# Mutating an antibody against a Fic family protein

The starting design is an antibody Fv modelled against a Fic family protein from Prosthecobacter sp., possibly just one domain of it.

Target sequence: MAATDQVGDQVSDQVKALLKCLAKQPLTALACMKKLGLAHRPTFRKNYLQPALDAGLIERTLPDKPNSSLQKYRHSAKP

Starting design: VH: EVQLQQSGPELVKPGASVKMSCKASGYDFELFGHHWVKQKPGQGLEWIGYILPFFEEIKYNEKFKGKATLTSDKSSSTAYMELSSLASEDSAVYYCARLYNPRNSNYWGQGTLVTVSA VL: NIMMTQSPSSLAVSAGEKVTMSCKSSQSVNSGSRERSTDAWYQQKPGQSPKLLIYWRKNRYSGVPDRFTGSGSGTDFTLTISSVQAEDLAVYYCHQGYEQVTFGGGTKLEIK

Numbering runs sequentially along each chain. Antibody residues are marked VH or VL, and unmarked residues are the target's. All structures and outcomes here are computed, and none is measured.

In CDR-H1, VH D28 and VH E30 form salt bridges with target K16, while VH L31 and VH F32 rest against L57. In CDR-H2, VH F54 and VH F55 cover the helical stretch around L19, and VH Y50 meets the terminal P79. CDR-H3 reaches D5 and S76, and VL R34 and VL R36 in CDR-L1 pair with E59. This design is the current lead as the trials begin.

## Trial 1: VH F54L + Y100I + N104G

VH F54 lies against K16, L19 and K20. In CDR-H3, VH Y100 contacts S76 and VH N104 hydrogen-bonds to the D5 backbone. What are these mutations likely to do to binding?

Prediction: Likely nothing.

The antibody repositions, and the leucine keeps L19 and K20. Both mutated CDR-H3 residues lose contact, but VH P102 takes over at S76, which may compensate.

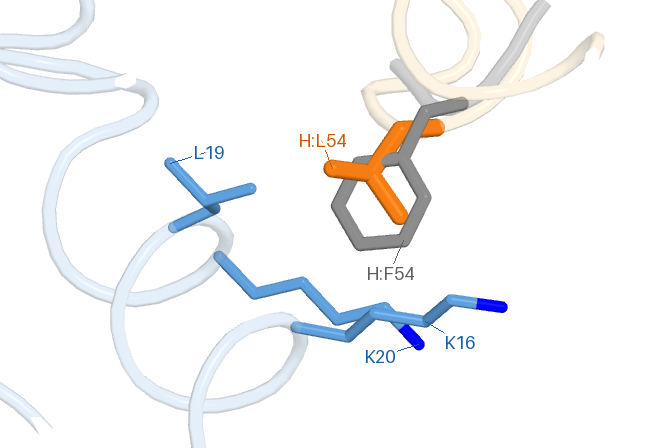
VH F54L beside target K16, L19 and K20, with the old side chain gray, the new one orange and target residues blue. The close-ups each come from a single predicted structure, whose polar contacts are dashed; the text follows the consensus of the predictions, so the two can differ.

## Trial 2: VH Y100I + N101P + P102N, VL R36K

VH Y100 contacts S76, VH N101 grazes A55 and G56, VH P102 has no lasting partner, and VL R36 pairs with E59. Does binding go up, go down or stay flat?

Prediction: Flat.

In a shifted pose, the mutated CDR-H3 residues touch the target faintly at most, and the lysine trades E59 for P63. The original contacts seem replaceable here.

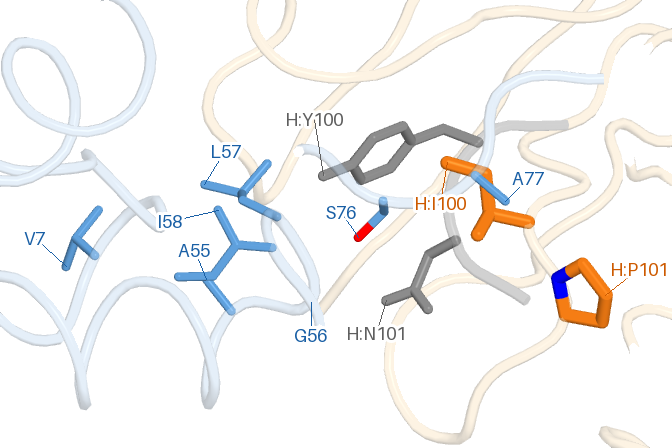
VH Y100I + N101P near target A55, G56, S76 and A77.

## Trial 3: VH D28L + S105G, VL Y61V

VH D28 pairs with K16, VH S105 in CDR-H3 makes no regular contact, and VL Y61 in CDR-L2 brushes D5. In the model, does this set tighten or loosen the complex?

Prediction: It loosens the complex.

The variant cannot be placed reliably. Leucine cannot pair with a lysine's charge, which may contribute, though the mutations are not separated.

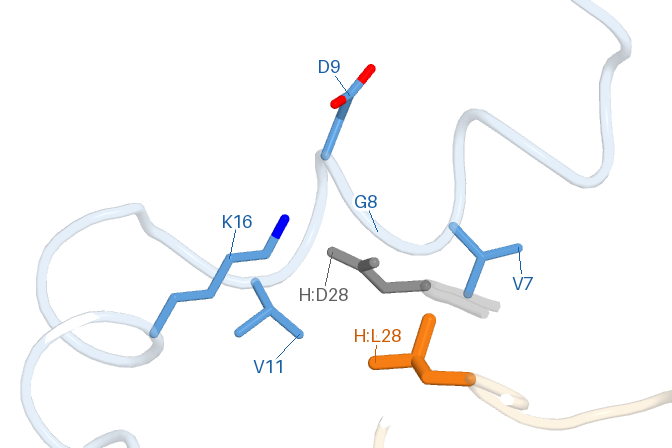
VH D28L near target D9, V11 and K16.

## Trial 4: VH Y100N + N101S, VL R34D + S62N

VH Y100 rests on S76, and VH N101 skims A55 and G56. VL R34 pairs with E59 but sits near the like-charged R74, while VL S62 in CDR-L2 is unengaged. What is the likely effect on binding?

Prediction: Likely none.

The pose moves, leaving faint contacts at the mutated VH positions and none at the VL ones. Losing both an attraction and a repulsion at VL 34 may roughly balance.

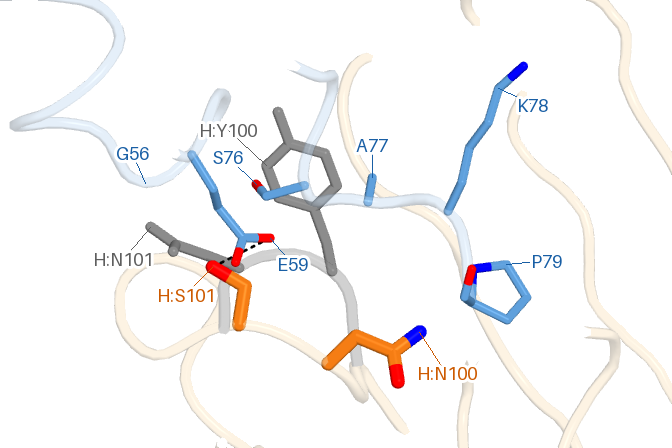
VH Y100N + N101S near target G56, E59 and S76, with the old antibody laid onto the new pose.

## Trial 5: VH D28W + R98Y, VL G97I

VH D28 pairs with K16, VH R98 in CDR-H3 has no steady partner, and VL G97 in CDR-L3 grazes P79. Is binding up, down or flat?

Prediction: Down, sharply.

No dependable pose emerges. Two charges disappear and a branched side chain replaces a glycine, so lost pairing and altered loop shape are both plausible causes.

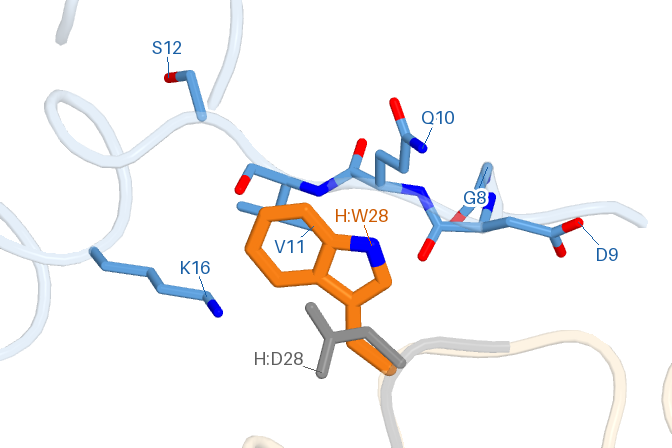
VH D28W near target D9 and K16, with the variant laid onto the earlier pose.

## Trial 6: VH Y50K + N104Y, VL S62R

VH Y50 lies against P79, VH N104 bonds to the D5 backbone, and VL S62 is unengaged. Does the modelled complex tighten or loosen?

Prediction: It loosens greatly.

The model finds no convincing arrangement. Aromatic rings make good surfaces for proline, so removing VH Y50 is one suspect.

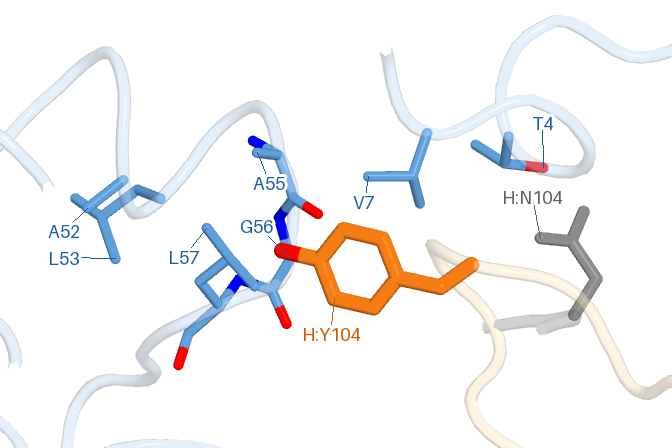
VH N104Y near target T4, V7 and G56, with the variant laid onto the earlier pose.

## Trial 7: VH G33P + L52Y + F55I

VH G33 in CDR-H1 has no regular partner. In CDR-H2, VH L52 brushes A77, and VH F55 covers L19, A23 and H75. What is this trio likely to do to binding?

Prediction: Likely enhance it greatly. All three carry forward into the current lead.

The antibody reseats. Proline meets A77, tyrosine hydrogen-bonds to H75 and lies along K78, and isoleucine contacts A23, H75 and K78. A closer fit around the target's tail probably outweighs the loss of the VH D28 salt bridge and the VH N104 contact with D5.

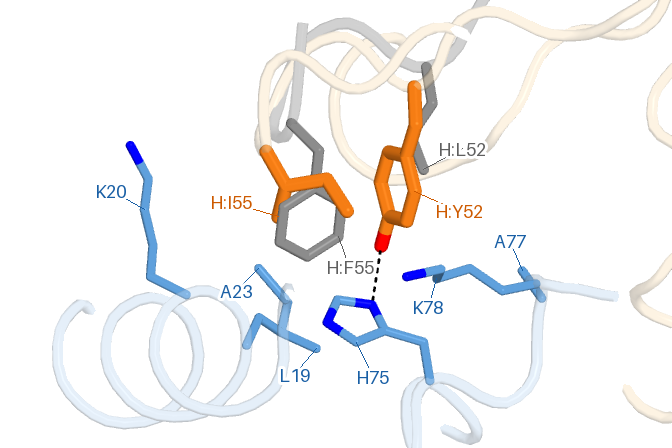
VH F55I + L52Y near target A23, H75, A77 and K78.

## Trial 8: VH Y50R + R103N + N104T

VH Y50 contacts P79. In CDR-H3, VH R103 skims M1, A2, E59 and S76, and VH N104 skims A2, D5 and G56. Up, down or flat for binding?

Prediction: Down, by a wide margin.

The pose becomes uncertain. As in trial 6, a positive side chain replaces the ring beside P79, but VH N104 also changes both times, so the cause stays open.

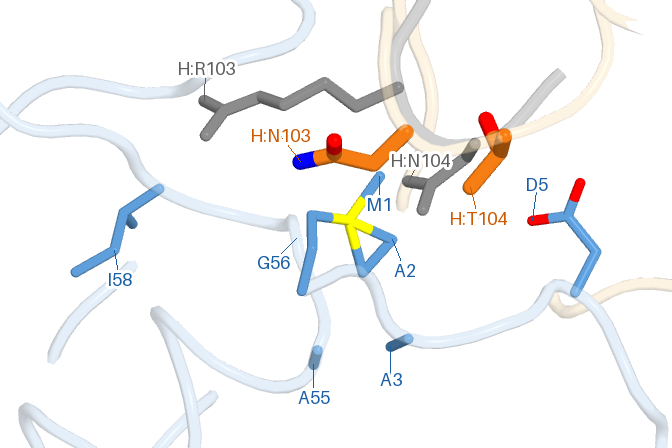
VH R103N + N104T near target M1, A2, D5 and G56, with the variant laid onto the earlier pose.

## Trial 9: VH Y27M + Y107T, VL R36E

VH Y27 in CDR-H1 and VH Y107 in CDR-H3 brush D5, while VL R36 now just reaches P63. Is the computed complex tighter or looser?

Prediction: Looser.

Methionine still brushes D5, the other two lose touch, and VH L31 leaves V11. These small changes explain little, though the tyrosines may support their loops.

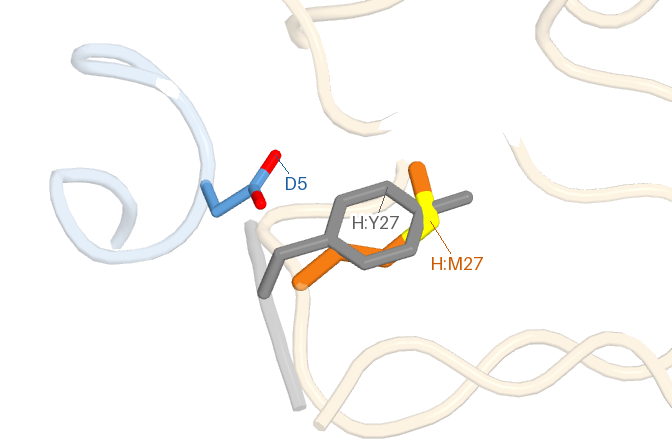
VH Y27M beside target D5.

## Trial 10: VL S33A

VL S33 in CDR-L1 lightly touches P26, T61 and R74. What is removing its hydroxyl likely to do to binding?

Prediction: Likely enhance it. VL S33A joins the current lead.

Alanine only grazes T61. The gain belongs to this mutation alone, yet no new contact accounts for it. A small nonpolar group may simply sit more easily here.

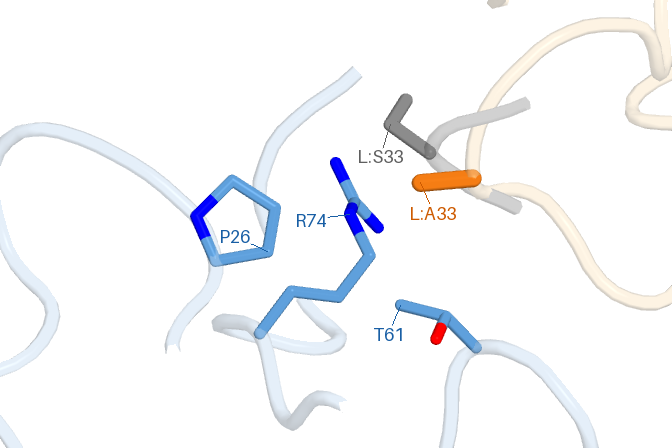
VL S33A near target P26, T61 and R74.

## Trial 11: VH P33D + R103Q + S105R + Y107N

VH P33 rests on A77. VH R103 now bonds to the L53 backbone and contacts G56, while VH S105 and VH Y107 graze D5. Does binding move up, move down or stay flat?

Prediction: Down, steeply.

Aspartate pairs with K78, and the new arginine bonds to the A55 backbone. However, the antibody shifts, parting VH Y50 from P79 and VH Y52 from K78. The new polar bonds apparently cannot replace that packing.

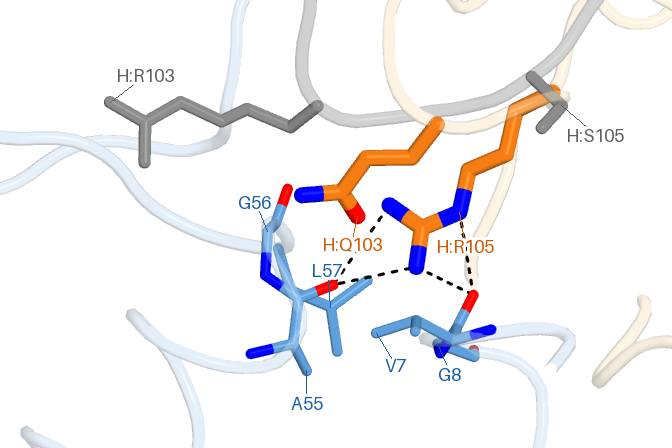
VH R103Q + S105R near target A55, G56 and L57, with the old antibody laid onto the new pose.

## Trial 12: VH F54L, VL E35S + G97D + Y98I

VH F54 covers K16, L19 and K20, with a backbone hydrogen bond to K20. VL E35 in CDR-L1 contacts P63, and VL G97 and VL Y98 in CDR-L3 brush P79. Does the model tighten or loosen the complex?

Prediction: It tightens the complex. All four enter the current lead.

Leucine and serine keep their predecessors' packing partners, aspartate settles against P79, and isoleucine makes no lasting contact. VH L31 gains K16, VH F32 gains L57 and VH I55 gains K20, suggesting a snugger fit. VH F54L also appeared in the neutral trial 1, so its own share is unclear.

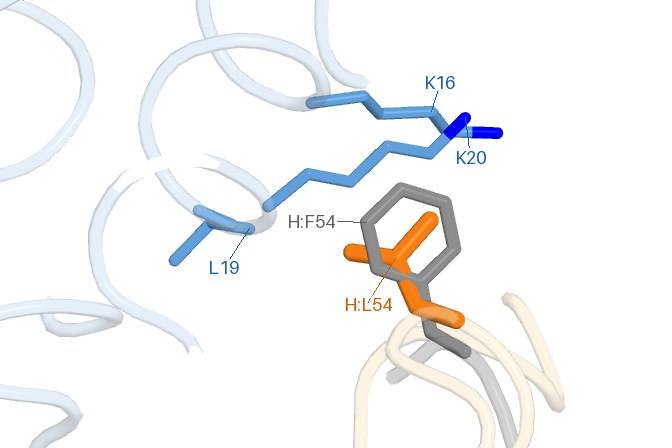
VH F54L beside target K16, L19 and K20.

## Trial 13: VH D28Y + R103Q, VL S35Y + R36T

VH D28 and VL R36 again pair with K16 and E59, respectively. VH R103 bonds to the D54 backbone, and VL S35 contacts P63. How is binding likely to respond?

Prediction: It likely diminishes.

In an altered pose, VH Y28 bonds to the backbone from G8 to Q10, and VL Y35 covers T61 and P63. Glutamine only grazes G56, and threonine disengages. The lost salt bridges may be worth more than the added contacts.

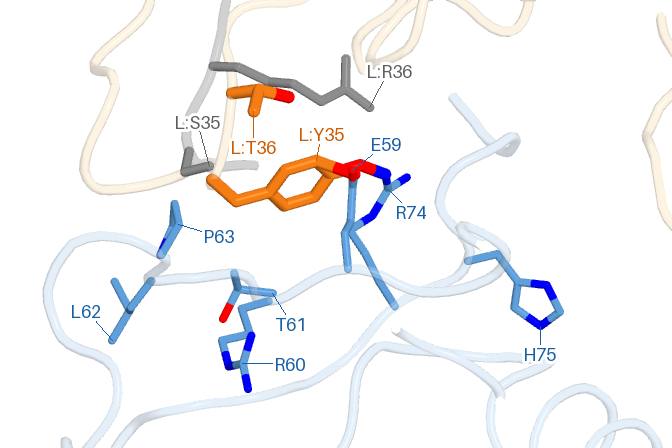
VL S35Y + R36T near target E59, T61, P63 and R74.

## Trial 14: VH F32Y + I55F, VL A33E

VH F32 contacts G8 and L57, VH I55 fits among K20, A23, H75 and K78, and VL A33 skims P26, T61 and R74. Is binding up, down or flat?

Prediction: Down, heavily.

Tyrosine keeps L57, glutamate gains a salt bridge to K72, and phenylalanine reaches L19 but leaves K78. VH Y52 loses H75, and VH H35 loses P79. The larger ring at VH 55 may crowd its neighbour away from H75.

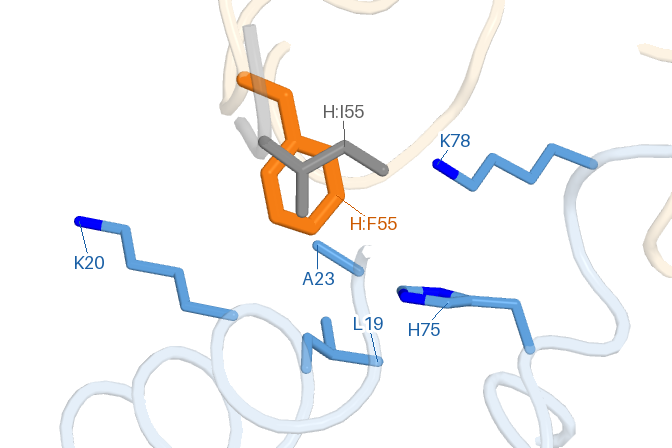
VH I55F among target L19, K20, A23, H75 and K78.

## Trial 15: VH Y50L + I55Y + Y100M, VL R36N

VH Y50 meets P79, and VH I55 sits between K20, A23, H75 and K78. VH Y100 now bonds to the G56 backbone and covers S76 and A77, while VL R36 pairs with E59. Does the modelled complex tighten or loosen?

Prediction: It loosens substantially.

The new tyrosine hydrogen-bonds to H75 and the L19 backbone, but the other three mutated residues disengage. The antibody moves and VH H35 leaves P79. Gains at one position probably cannot offset such widespread losses.

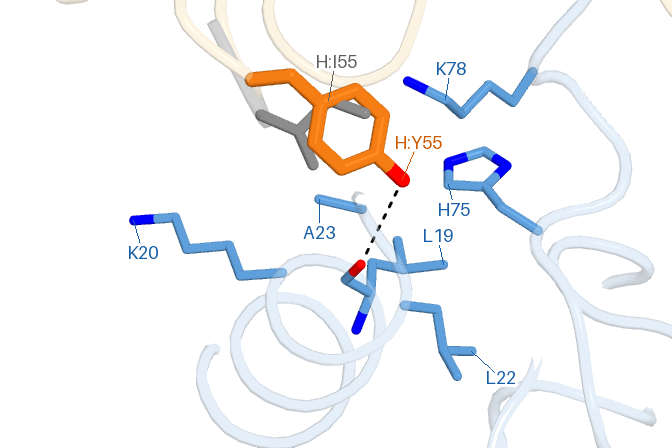
VH I55Y among target L19, A23, H75 and K78.

## Trial 16: VH R103K

VH R103 bonds to the D54 backbone and rests on G56. What is lysine likely to do to binding?

Prediction: Likely nothing.

Lysine gives up both contacts and merely brushes D5. They therefore seem dispensable, at least while the positive charge remains.

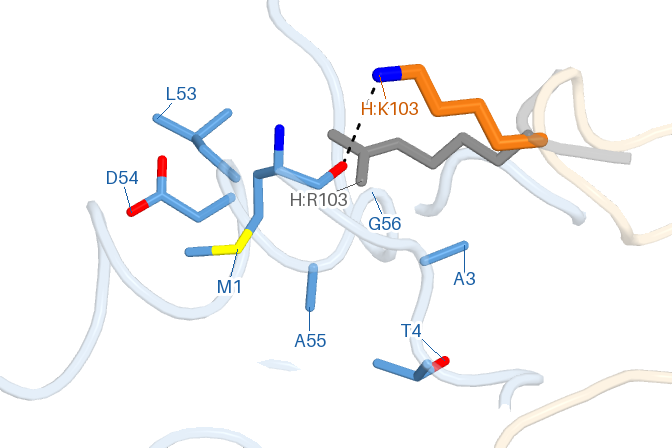
VH R103K near target L53, D54 and G56.

## Trial 17: VH Y27K + H35Y + Y50F, VL S35W

VH Y27 grazes D9, VH H35 in CDR-H1 and VH Y50 both contact P79, and VL S35 meets P63. Up, down or flat for binding?

Prediction: Down, markedly.

Lysine reaches G8 and phenylalanine keeps P79. Tyrosine and tryptophan bond to the backbones of A77 and R60, respectively. However, VH 35 and VL D97 leave P79, and VH D28 loses K16. Added bulk may disturb the fit around the tail.

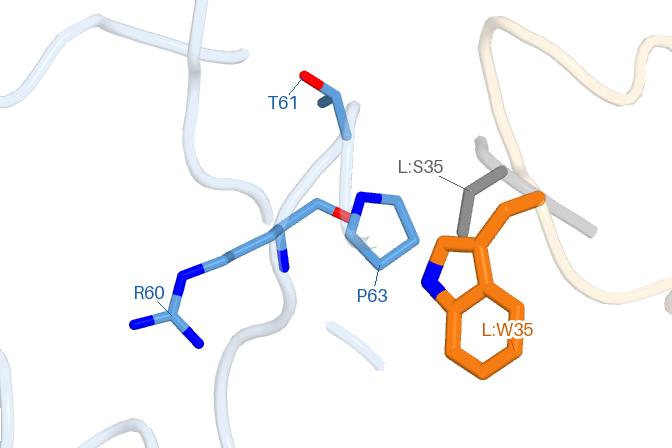
VL S35W beside target R60, T61 and P63.

## What the target wants from a binder

The best design comes from trial 12 and is predicted to bind far better than the start, with a confidently modelled interface. It carries VH G33P + L52Y + F54L + F55I and VL S33A + E35S + G97D + Y98I.

Final design: VH: EVQLQQSGPELVKPGASVKMSCKASGYDFELFPHHWVKQKPGQGLEWIGYIYPLIEEIKYNEKFKGKATLTSDKSSSTAYMELSSLASEDSAVYYCARLYNPRNSNYWGQGTLVTVSA VL: NIMMTQSPSSLAVSAGEKVTMSCKSSQSVNSGARSRSTDAWYQQKPGQSPKLLIYWRKNRYSGVPDRFTGSGSGTDFTLTISSVQAEDLAVYYCHQDIEQVTFGGGTKLEIK

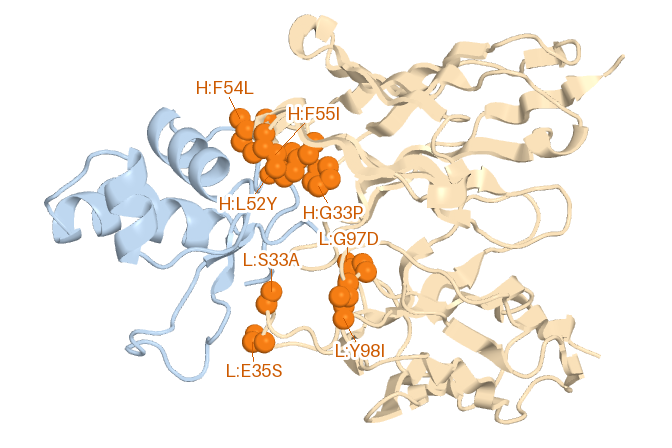
The whole final complex, with the target pale blue, the antibody pale orange and side chains that differ from the start as orange spheres.

The predictions favor a close fit around the target's end, from H75 to P79. That means proline at VH 33 against A77, tyrosine at VH 52 bonding to H75, and VH H35, VH Y50 and VL D97 around P79. Every variant replacing VH Y50 fares much worse, though each carries other mutations.

Along the K16 to A23 stretch, they favor aliphatic side chains at VH 54 and 55, with hydrophobic VH L31 and VH F32 nearby. Complementary charges complete the interface: VH D28 and VH E30 at K16, VH E57 at K78, and VL R36 at E59. Small residues suit VL 33 and 35, while VH 103 accepts arginine or lysine.

The predictions discourage removing the acid at VH 28, restoring a ring at VH 55, and adding polar bonds at the expense of packing around the tail. Most of these preferences are inferred from grouped mutations, since only VL S33A and VH R103K are tested alone.